A tyrosine on a helix near the C-terminus is the landmark of this site on an HTH arsR-type domain-containing protein from Alphaproteobacteria. Both chains of the starting antibody Fv touch it. None of these binders has been made or tested, so all structures and outcomes are computed.

Target: MGVSDFMLENAGEASEFLKPLTHPLRLVILCRLLEGEANVGELEHVSGAPQAVVSKQLANLRAAGLVDFRRDGREIYYTLSHARTRRILLVLYEEFCEECR

Starting design: VH: QVQLVQSGAEVKKPGASVKVSCKASGYTRTSYYMNWVRQAPRQGLEWMGMIYFESGDTRYAQKFKDRVTMTRDTSTSTVYMELSSLRSEDTAVYYCARSVVWFGISTIHYWGQGTLVTVSS VL: DIVMTQTPLSLSVTPGQPASISCRSSESFPESSLILKLYWYLHKPGQPPQLLIYLADNRRSGVPDRFSGSGSGTDFTLKISRVEAEDVGVYYCMQELDGIDTFGGGTKVEIK

Here is the predicted structure of the unmutated complex.
């Protein structure tokens, strides 16, 4: 396997990880989950989006392996499932928060 | 570069009020918190509360909530902290301190120069 | 009310030697939280406080790498691997929980 094939494989893996992060609502959801678990109602509140929209984005994030959930009675609580996500979100905080530097 | 410039030192008598101003420059956004933190002689830092500049919403530390009022003037980018019913133990340096906010993460990043308020009988 | 306890109250350190400052909170962050809103400030004589560490273990831009933060739950530590004369001042931890900021009592660091 040549050097160019190795670079394309690595780029593919990175690209698949980044795709779910490129949606504004998904970023808001992920950032809220940094502070701790949340149910859909809490995510509606912080995002200002309707339940159906939030639930759709959570399904996308879950399919991408970026969130997990647990059940507690009738409530479903979401959490971040990947340490890499925390690190990337903090880099975005540092880079896009002009005053943090 | 964000700069916070506070009003000058004040001398007050017990029972009076003091209003300290904090003017922000070098920044045009309104989505930030301005905190007020004081330090009495030989004491540590003490958080008094904060104001969200855009909305004017406030949150006060329990110790001060009956005596402190924080306001802002959007036209001059200025925040005010008023402390009433002053006592000698309110003698302190009062700092305004601006939180940098992004996606709900807020960090106190910039501090004013401090304003000495002396309460003496 | 949250209480933040710092130890020691003061340190006298030979230049070039390490220093370690502990901060204990009466309330922990939620177990599910992946960020710890715990901060370290240095208050030098004649200057306003300055941020050193944010979110428990992140150095502010421009802060030397001899400063490091760590901790979890209720127990947090600031370490200075080699204390220099410019590091003199009072160090404060601060916890943000539910929109309320609480400072520790401070740790004075002096050069011996």
């Amino acid at each position: 396997m040549g050097v160019s094939d190795f670079m394309l494989e690595n780029a593919g893996e990175a690209s698949e990880f980044l795709k779910p992060l490129t949606h504004p609502l998904r970023l808001v959801i992920l950032c809220r989950l940094l502070e701790g678990e949340a149910n859909v109602g809490e995510l509606e509140h912080v995002s200002g989006a309707p339940q159906a929209v939030v639930s759709k984005q959570l399904a996308n994030l879950r399919a991408a392996g970026l969130v997990d959930f647990r059940r507690d009675g009738r409530e479903i609580y979401y959490t971040l499932s990947h340490a890499r996500t925390r690190r990337i979100l903090l880099v975005l905080y540092e880079e896009f928060c002009e005053e943090c530097r | 570069q964000v700069q916070l410039v506070q009003s000058g030192a004040e001398v007050k008598k017990p029972g009076a009020s003091v209003k300290v101003s904090c003017k922000a420059s070098g920044y045009t956004r309104t989505s930030y918190y301005m905190n007020w933190v004081r330090q009495a002689p030989r004491q540590g830092l003490e958080w008094m509360g904060m104001i969200y500049f855009e909305s004017g919403d406030t949150r006060y530390a329990q110790k001060f909530k009956d005596r402190v009022t924080m306001t802002r003037d959007t036209s001059t980018s200025t925040v005010y902290m008023e402390l009433s019913s002053l006592r000698s133990e309110d003698t302190a340096v009062y700092y305004c301190a601006r939180s940098v906010v992004w996606f709900g993460i807020s960090t106190i990043h910039y501090w004013g120069q401090g304003t000495l308020v002396t309460v003496s009988s | 009310d949250i209480v933040m306890t710092q130890t020691p109250l003061s340190l006298s350190v030979t230049p070039g030697q390490p220093a370690s400052i502990s901060c204990r909170s009466s309330e922990s962050f939620p177990e599910s939280s992946l960020i710890l809103k715990l901060y370290w400030y240095l208050h030098k004589p004649g200057q306003p406080p300055q941020l050193l560490i944010y979110l428990a273990d992140n150095r502010r831009s421009g802060v030397p790498d001899r400063f490091s933060g760590s901790g979890s739950g209720t127990d947090f530590t600031l370490k200075i691997s080699r204390v220099e004369a410019e590091d003199v001042g009072v160090y404060y931890c601060m916890q943000e929980l539910d929109g309320i900021d609480t400072f520790g009592g401070g740790t004075k660091v002096e050069i011996k």

Binder residues are marked HC (heavy chain) or LC (light chain), and unmarked residues belong to the target. Numbering is sequential along each chain. Each step mutates the parent, the best design so far.

## Step 1: HC 102, LC 32

HC Trp102, in CDR-H3, rests against Leu92, Tyr93, Phe96 and Cys97. LC Ser32, in CDR-L1, touches Gly36 and hydrogen-bonds to Glu37's backbone. Is HC W102M + LC S32Q likely to reinforce the interaction?

Result: No, it likely undermines it, and the parent stays. The model cannot place this variant reliably, so contacts offer no explanation.

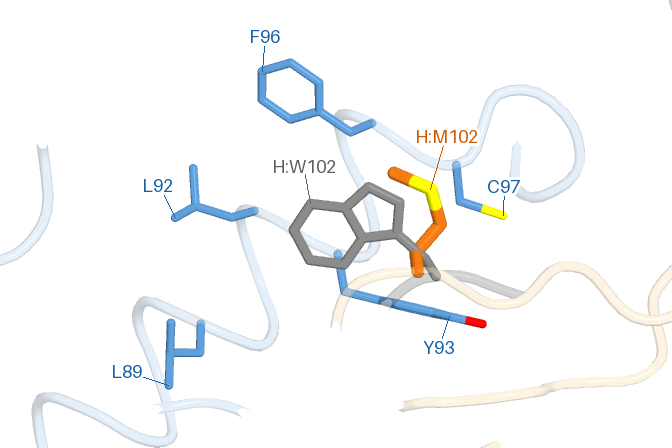
HC W102M beside Leu92, Tyr93 and Phe96, with the old side chain gray, the new one orange and target residues blue. Only one of the repeated predictions is pictured each time, with dashes for its possible hydrogen bonds; the text goes by what most predictions agree on, which may be fewer bonds.

## Step 2: HC 98, LC 61

HC Arg98 forms a salt bridge with Glu99, and LC Ser61, in CDR-L2, touches Arg101. Is HC R98K + LC S61D predicted to improve on the parent?

Result: No, it is roughly equal and is not kept. The lysine loses the bridge, while the aspartate touches Arg101 without forming one.

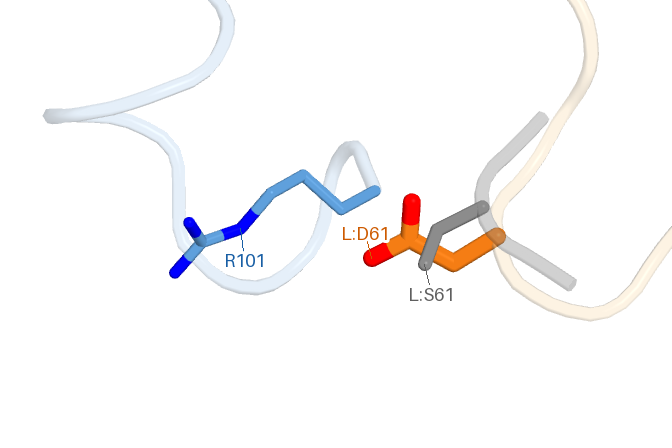
LC S61D beside Arg101.

## Step 3: HC 102, LC 34

HC Trp102 lies along the Tyr93 helix. LC Leu34 touches target Leu34 and Leu80, and its backbone hydrogen-bonds to Leu34 and Arg86. Would HC W102Y + LC L34V make the modelled complex more or less stable?

Result: Less stable. No dependable structure emerges, so looser packing by the smaller side chains is only a guess.

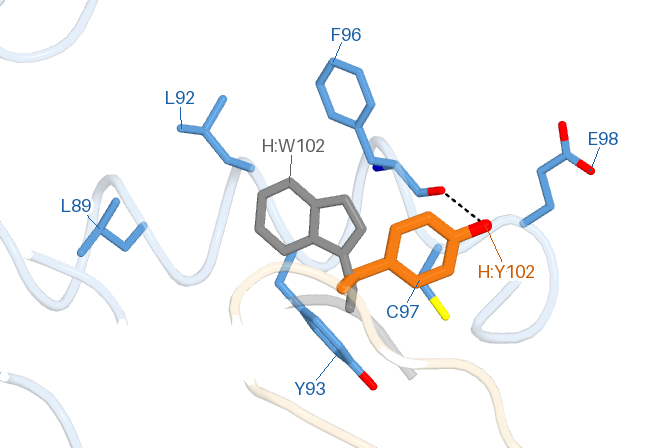
HC W102Y beside Leu92, Tyr93 and Phe96.

## Step 4: LC 33 and 57

LC Ser33 hydrogen-bonds to the backbone of Leu34 and Glu35, and LC Asp57 grazes Arg86. How does LC S33L + LC D57Y compare with the parent in predicted affinity?

Result: It falls far short, with no reliable placement. Leucine lacks serine's hydrogen-bonding hydroxyl, which may contribute.

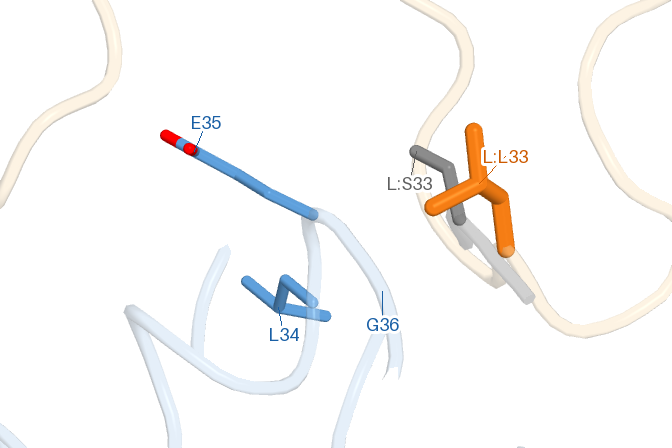
LC S33L beside Leu34, Glu35 and Gly36.

## Step 5: HC 104, LC 32

HC Gly104 hardly reaches Glu35, while LC Ser32 sits against Gly36 and Glu37. Should I expect to regret ordering HC G104V + LC S32T?

Result: No, predicted binding improves, and this becomes the parent. The valine meets Cys31 and Glu35, and the threonine keeps serine's contacts while adding Thr79. Either may help by filling empty space.

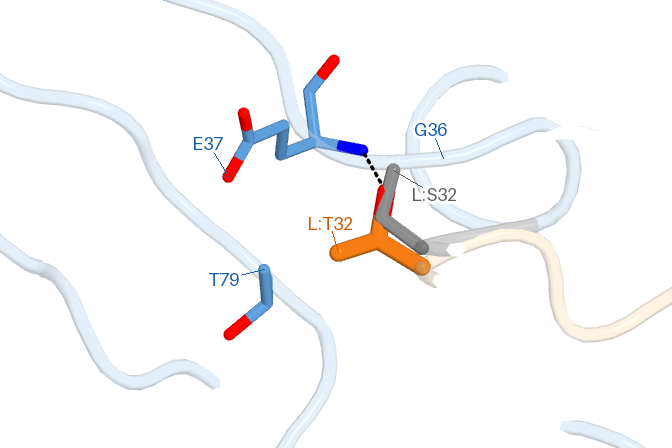
LC S32T beside Gly36, Glu37 and Thr79.

## Step 6: LC 32 and 35

LC Thr32 contacts Gly36, Glu37 and Thr79, and LC Ile35 leans on Leu34 and Glu35. Is LC T32N + LC I35L likely to reinforce the interaction?

Result: No, it likely undermines it. The asparagine adds a hydrogen bond to Glu37, but the leucine loses Glu35, which may matter more.

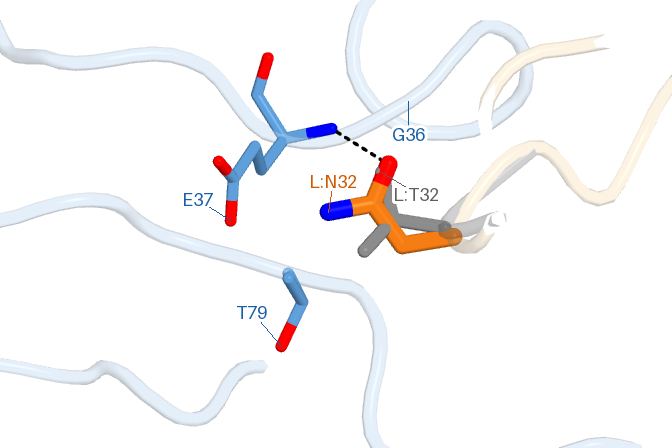
LC T32N beside Gly36, Glu37 and Thr79.

## Step 7: HC 104, LC 33

HC Val104 touches Cys31 and Glu35, and LC Ser33 holds the backbone of Leu34 and Glu35. Is HC V104I + LC S33D a predicted improvement?

Result: No, a large setback, with no trustworthy structure. Aspartate might be repelled by Glu35, though the isoleucine could also be responsible.

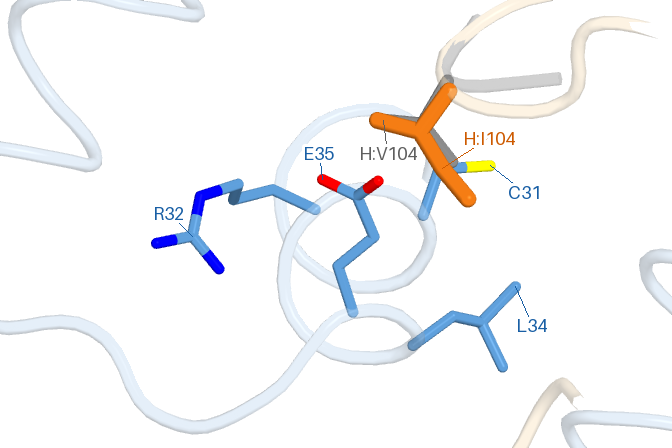
HC V104I beside Cys31, Arg32 and Glu35.

## Step 8: HC 100 and 107

HC Val100 touches Cys97, Glu99 and Cys100, and HC Thr107 hydrogen-bonds to Tyr93. Would HC V100Y + HC T107V make the computed complex more or less stable?

Result: More stable, and both mutations carry forward. HC Tyr100 contacts Tyr93, Phe96 and Cys97 and hydrogen-bonds to Phe96's backbone, while HC Val107 rests on Tyr93. Fuller coverage of this aromatic patch plausibly helps.

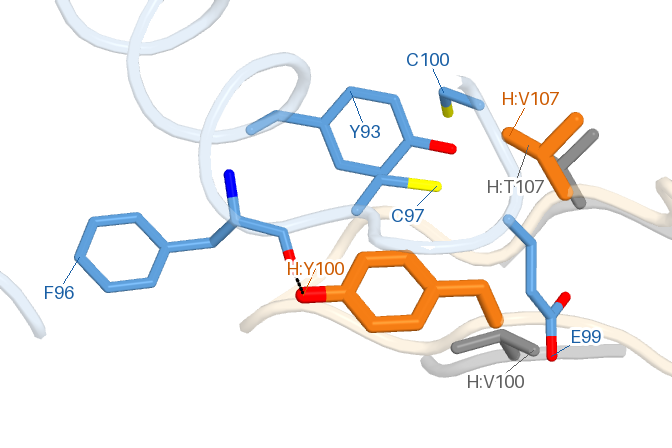
HC V100Y + HC T107V beside Tyr93, Phe96 and Cys97.

## Step 9: HC 99, LC 98

Neither HC Ser99 nor LC Asp98, in CDR-L3, has lasting contact with the target. How does HC S99A + LC D98G compare in expected affinity?

Result: It outperforms the parent and replaces it. Neither new residue engages the target, but HC Arg29 gains a salt bridge to Glu98 and a hydrogen bond to Phe96's backbone. The effect seems indirect, perhaps through loop shape.

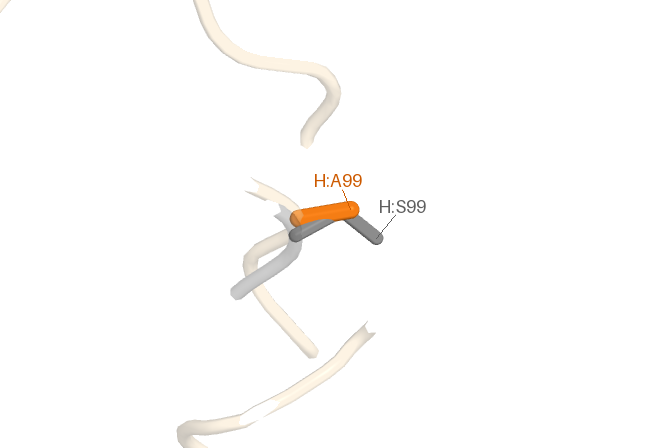
HC S99A, with no target residue near enough to show.

## Step 10: HC 107, LC 54

HC Val107 now only brushes Tyr93. Framework residue LC Tyr54 lies against Tyr93 and hydrogen-bonds to Glu94. Would I regret ordering HC V107W + LC Y54M?

Result: Probably, as predicted binding worsens. The tryptophan reaches Leu90 and Tyr93, but the methionine holds no contact and the Glu98 salt bridge disappears. The losses apparently outweigh the gains.

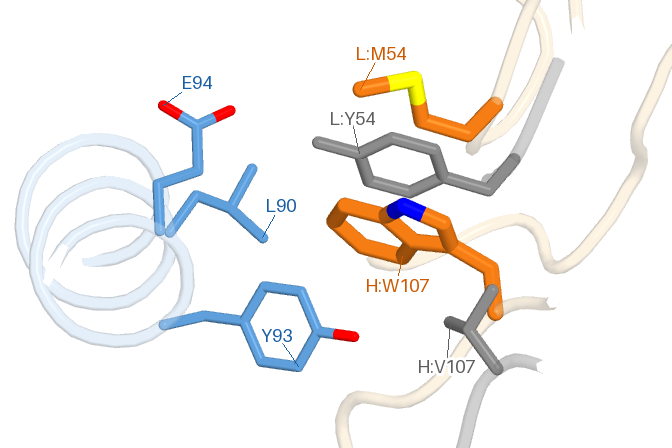
HC V107W + LC Y54M beside Leu90, Tyr93 and Glu94.

## Step 11: HC 102 and 104

HC Trp102 now spans Cys31, Leu92, Tyr93 and Phe96, and HC Val104 touches Cys31 and Glu35. Is HC W102F + HC V104E likely to reinforce the interaction?

Result: No, it likely undermines it severely. The phenylalanine misses Cys31, and the glutamate touches Arg32 but brings negative charge close to Glu35. Lost packing and repulsion may both contribute.

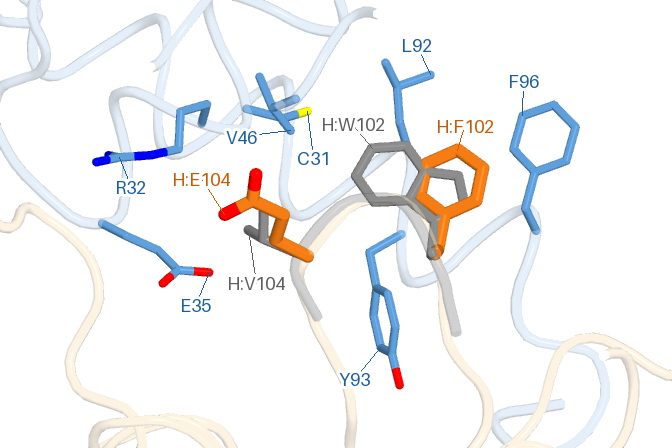
HC W102F + HC V104E beside Cys31, Glu35, Tyr93 and Phe96.

## Step 12: HC 102, LC 61

HC Trp102 links Cys31 with the Tyr93 helix, and LC Ser61 touches Arg101. Is HC W102Y + LC S61G predicted to improve on the parent?

Result: No, it is a long way backward. The tyrosine keeps Leu92, Tyr93 and Phe96 but loses Cys31, and the glycine merely grazes Cys100. A single ring may be too small to span both helices.

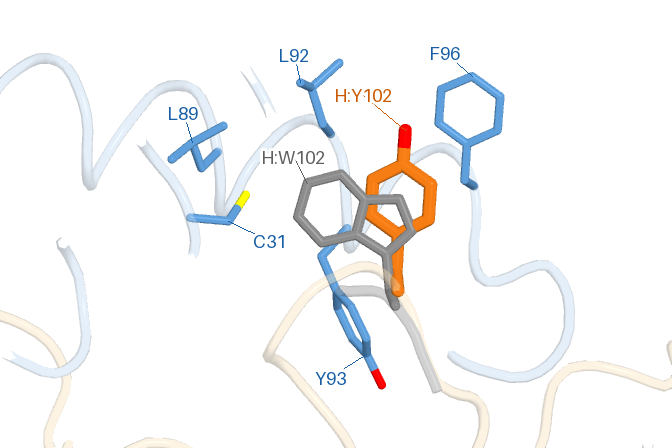
HC W102Y beside Cys31, Leu92, Tyr93 and Phe96.

## Step 13: LC 34 and 61

LC Leu34 nestles against target Leu34, Leu80 and Arg86, and LC Ser61 meets Arg101. Would LC L34I + LC S61G make the modelled complex more or less stable?

Result: About equally stable, so the parent stays. Isoleucine preserves the packing and backbone hydrogen bonds. The glycine seems tolerated despite losing Arg101, which points to HC W102Y as the problem in step 12.

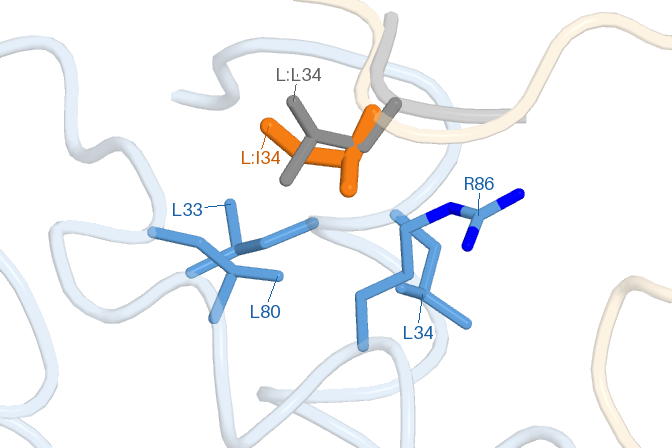
LC L34I beside target Leu34, Leu80 and Arg86.

## Step 14: HC 104, LC 33

HC Val104 sits against Cys31 and Glu35, and LC Ser33 hydrogen-bonds to the nearby target backbone. How does HC V104Y + LC S33P compare in predicted affinity?

Result: It falls far short of the parent. The tyrosine adds Arg32 and Val46, but HC Trp102 loses Cys31, and proline drops the serine's hydrogen bonds. Either loss could be costly.

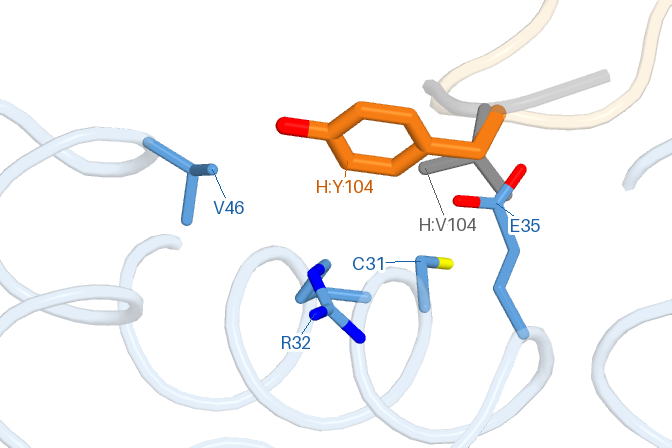
HC V104Y beside Cys31, Arg32, Glu35 and Val46.

## Step 15: HC 100 and 109

HC Tyr100 and HC His109 hydrogen-bond to the backbone of Phe96 and Glu99, respectively. Is HC Y100V + HC H109Y an order I would regret?

Result: Probably, as predicted binding gets much worse. The valine touches Cys97 and Glu99, and the new tyrosine touches Cys100. Those backbone bonds and the Glu98 salt bridge vanish, which plausibly explains the decline.

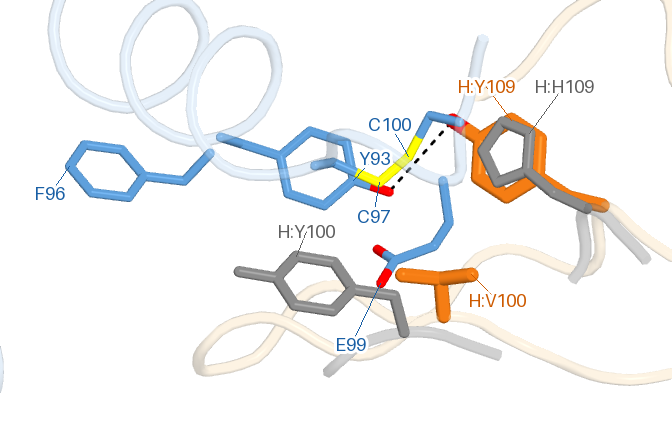
HC Y100V + HC H109Y beside Phe96, Cys97, Glu99 and Cys100.

## Step 16: HC 104 and 109

HC Val104 contacts Cys31 and Glu35, and HC His109 contacts Glu99 and Cys100. Is HC V104F + HC H109Y likely to reinforce the interaction?

Result: No, it likely undermines it. The phenylalanine adds Arg32 and Val46, and the tyrosine hydrogen-bonds to Tyr93 but releases Glu99. The new contacts may not repay the lost backbone bond.

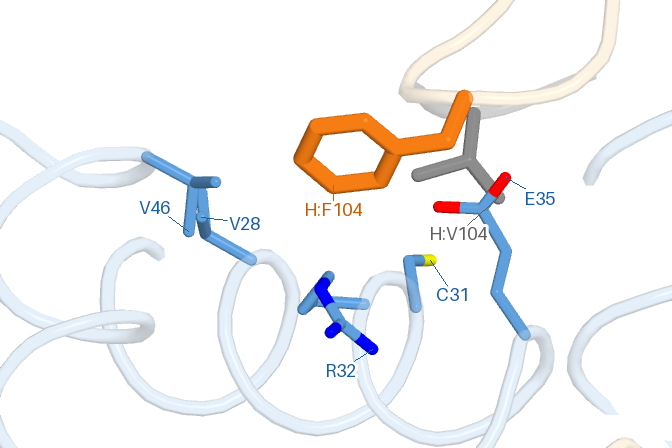
HC V104F beside Cys31, Arg32, Glu35 and Val46.

## What this target wants

The best design comes from step 9 and is predicted to bind far better than the start. It carries HC S99A + V100Y + G104V + T107V and LC S32T + D98G.

Final design: VH: QVQLVQSGAEVKKPGASVKVSCKASGYTRTSYYMNWVRQAPRQGLEWMGMIYFESGDTRYAQKFKDRVTMTRDTSTSTVYMELSSLRSEDTAVYYCARAYVWFVISVIHYWGQGTLVTVSS VL: DIVMTQTPLSLSVTPGQPASISCRSSESFPETSLILKLYWYLHKPGQPPQLLIYLADNRRSGVPDRFSGSGSGTDFTLKISRVEAEDVGVYYCMQELGGIDTFGGGTKVEIK

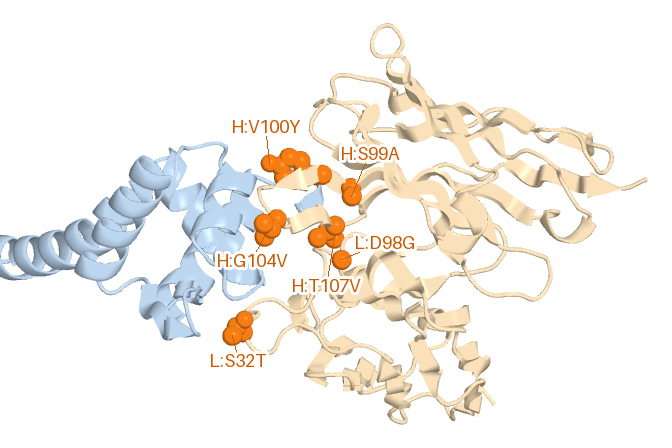
The final complex, with the target pale blue, the binder pale orange and the changed side chains as orange spheres.

Because mutations come in pairs, individual preferences are inferences. On the hydrophobic patch around Cys31, Tyr93 and Phe96, the predictions favor tryptophan at HC 102, tyrosine at HC 100 and a compact valine at HC 104, alongside the unchanged HC Phe103. Along the stretch from Leu34 to Glu37, they favor small hydroxyl side chains (LC Thr32 and LC Ser33), leucine or isoleucine at LC 34, and isoleucine at LC 35.

The favored design also gives the target's glutamates charged or polar partners: LC Lys37 for Glu35, LC Tyr54 for Glu94, HC Arg29 for Glu98, and HC Arg98 and HC His109 for Glu99. The predictions argue against smaller residues at HC 102, bulky rings at HC 104, acidic side chains near Glu35, and trading hydrogen bonds to the target's backbone for extra bulk.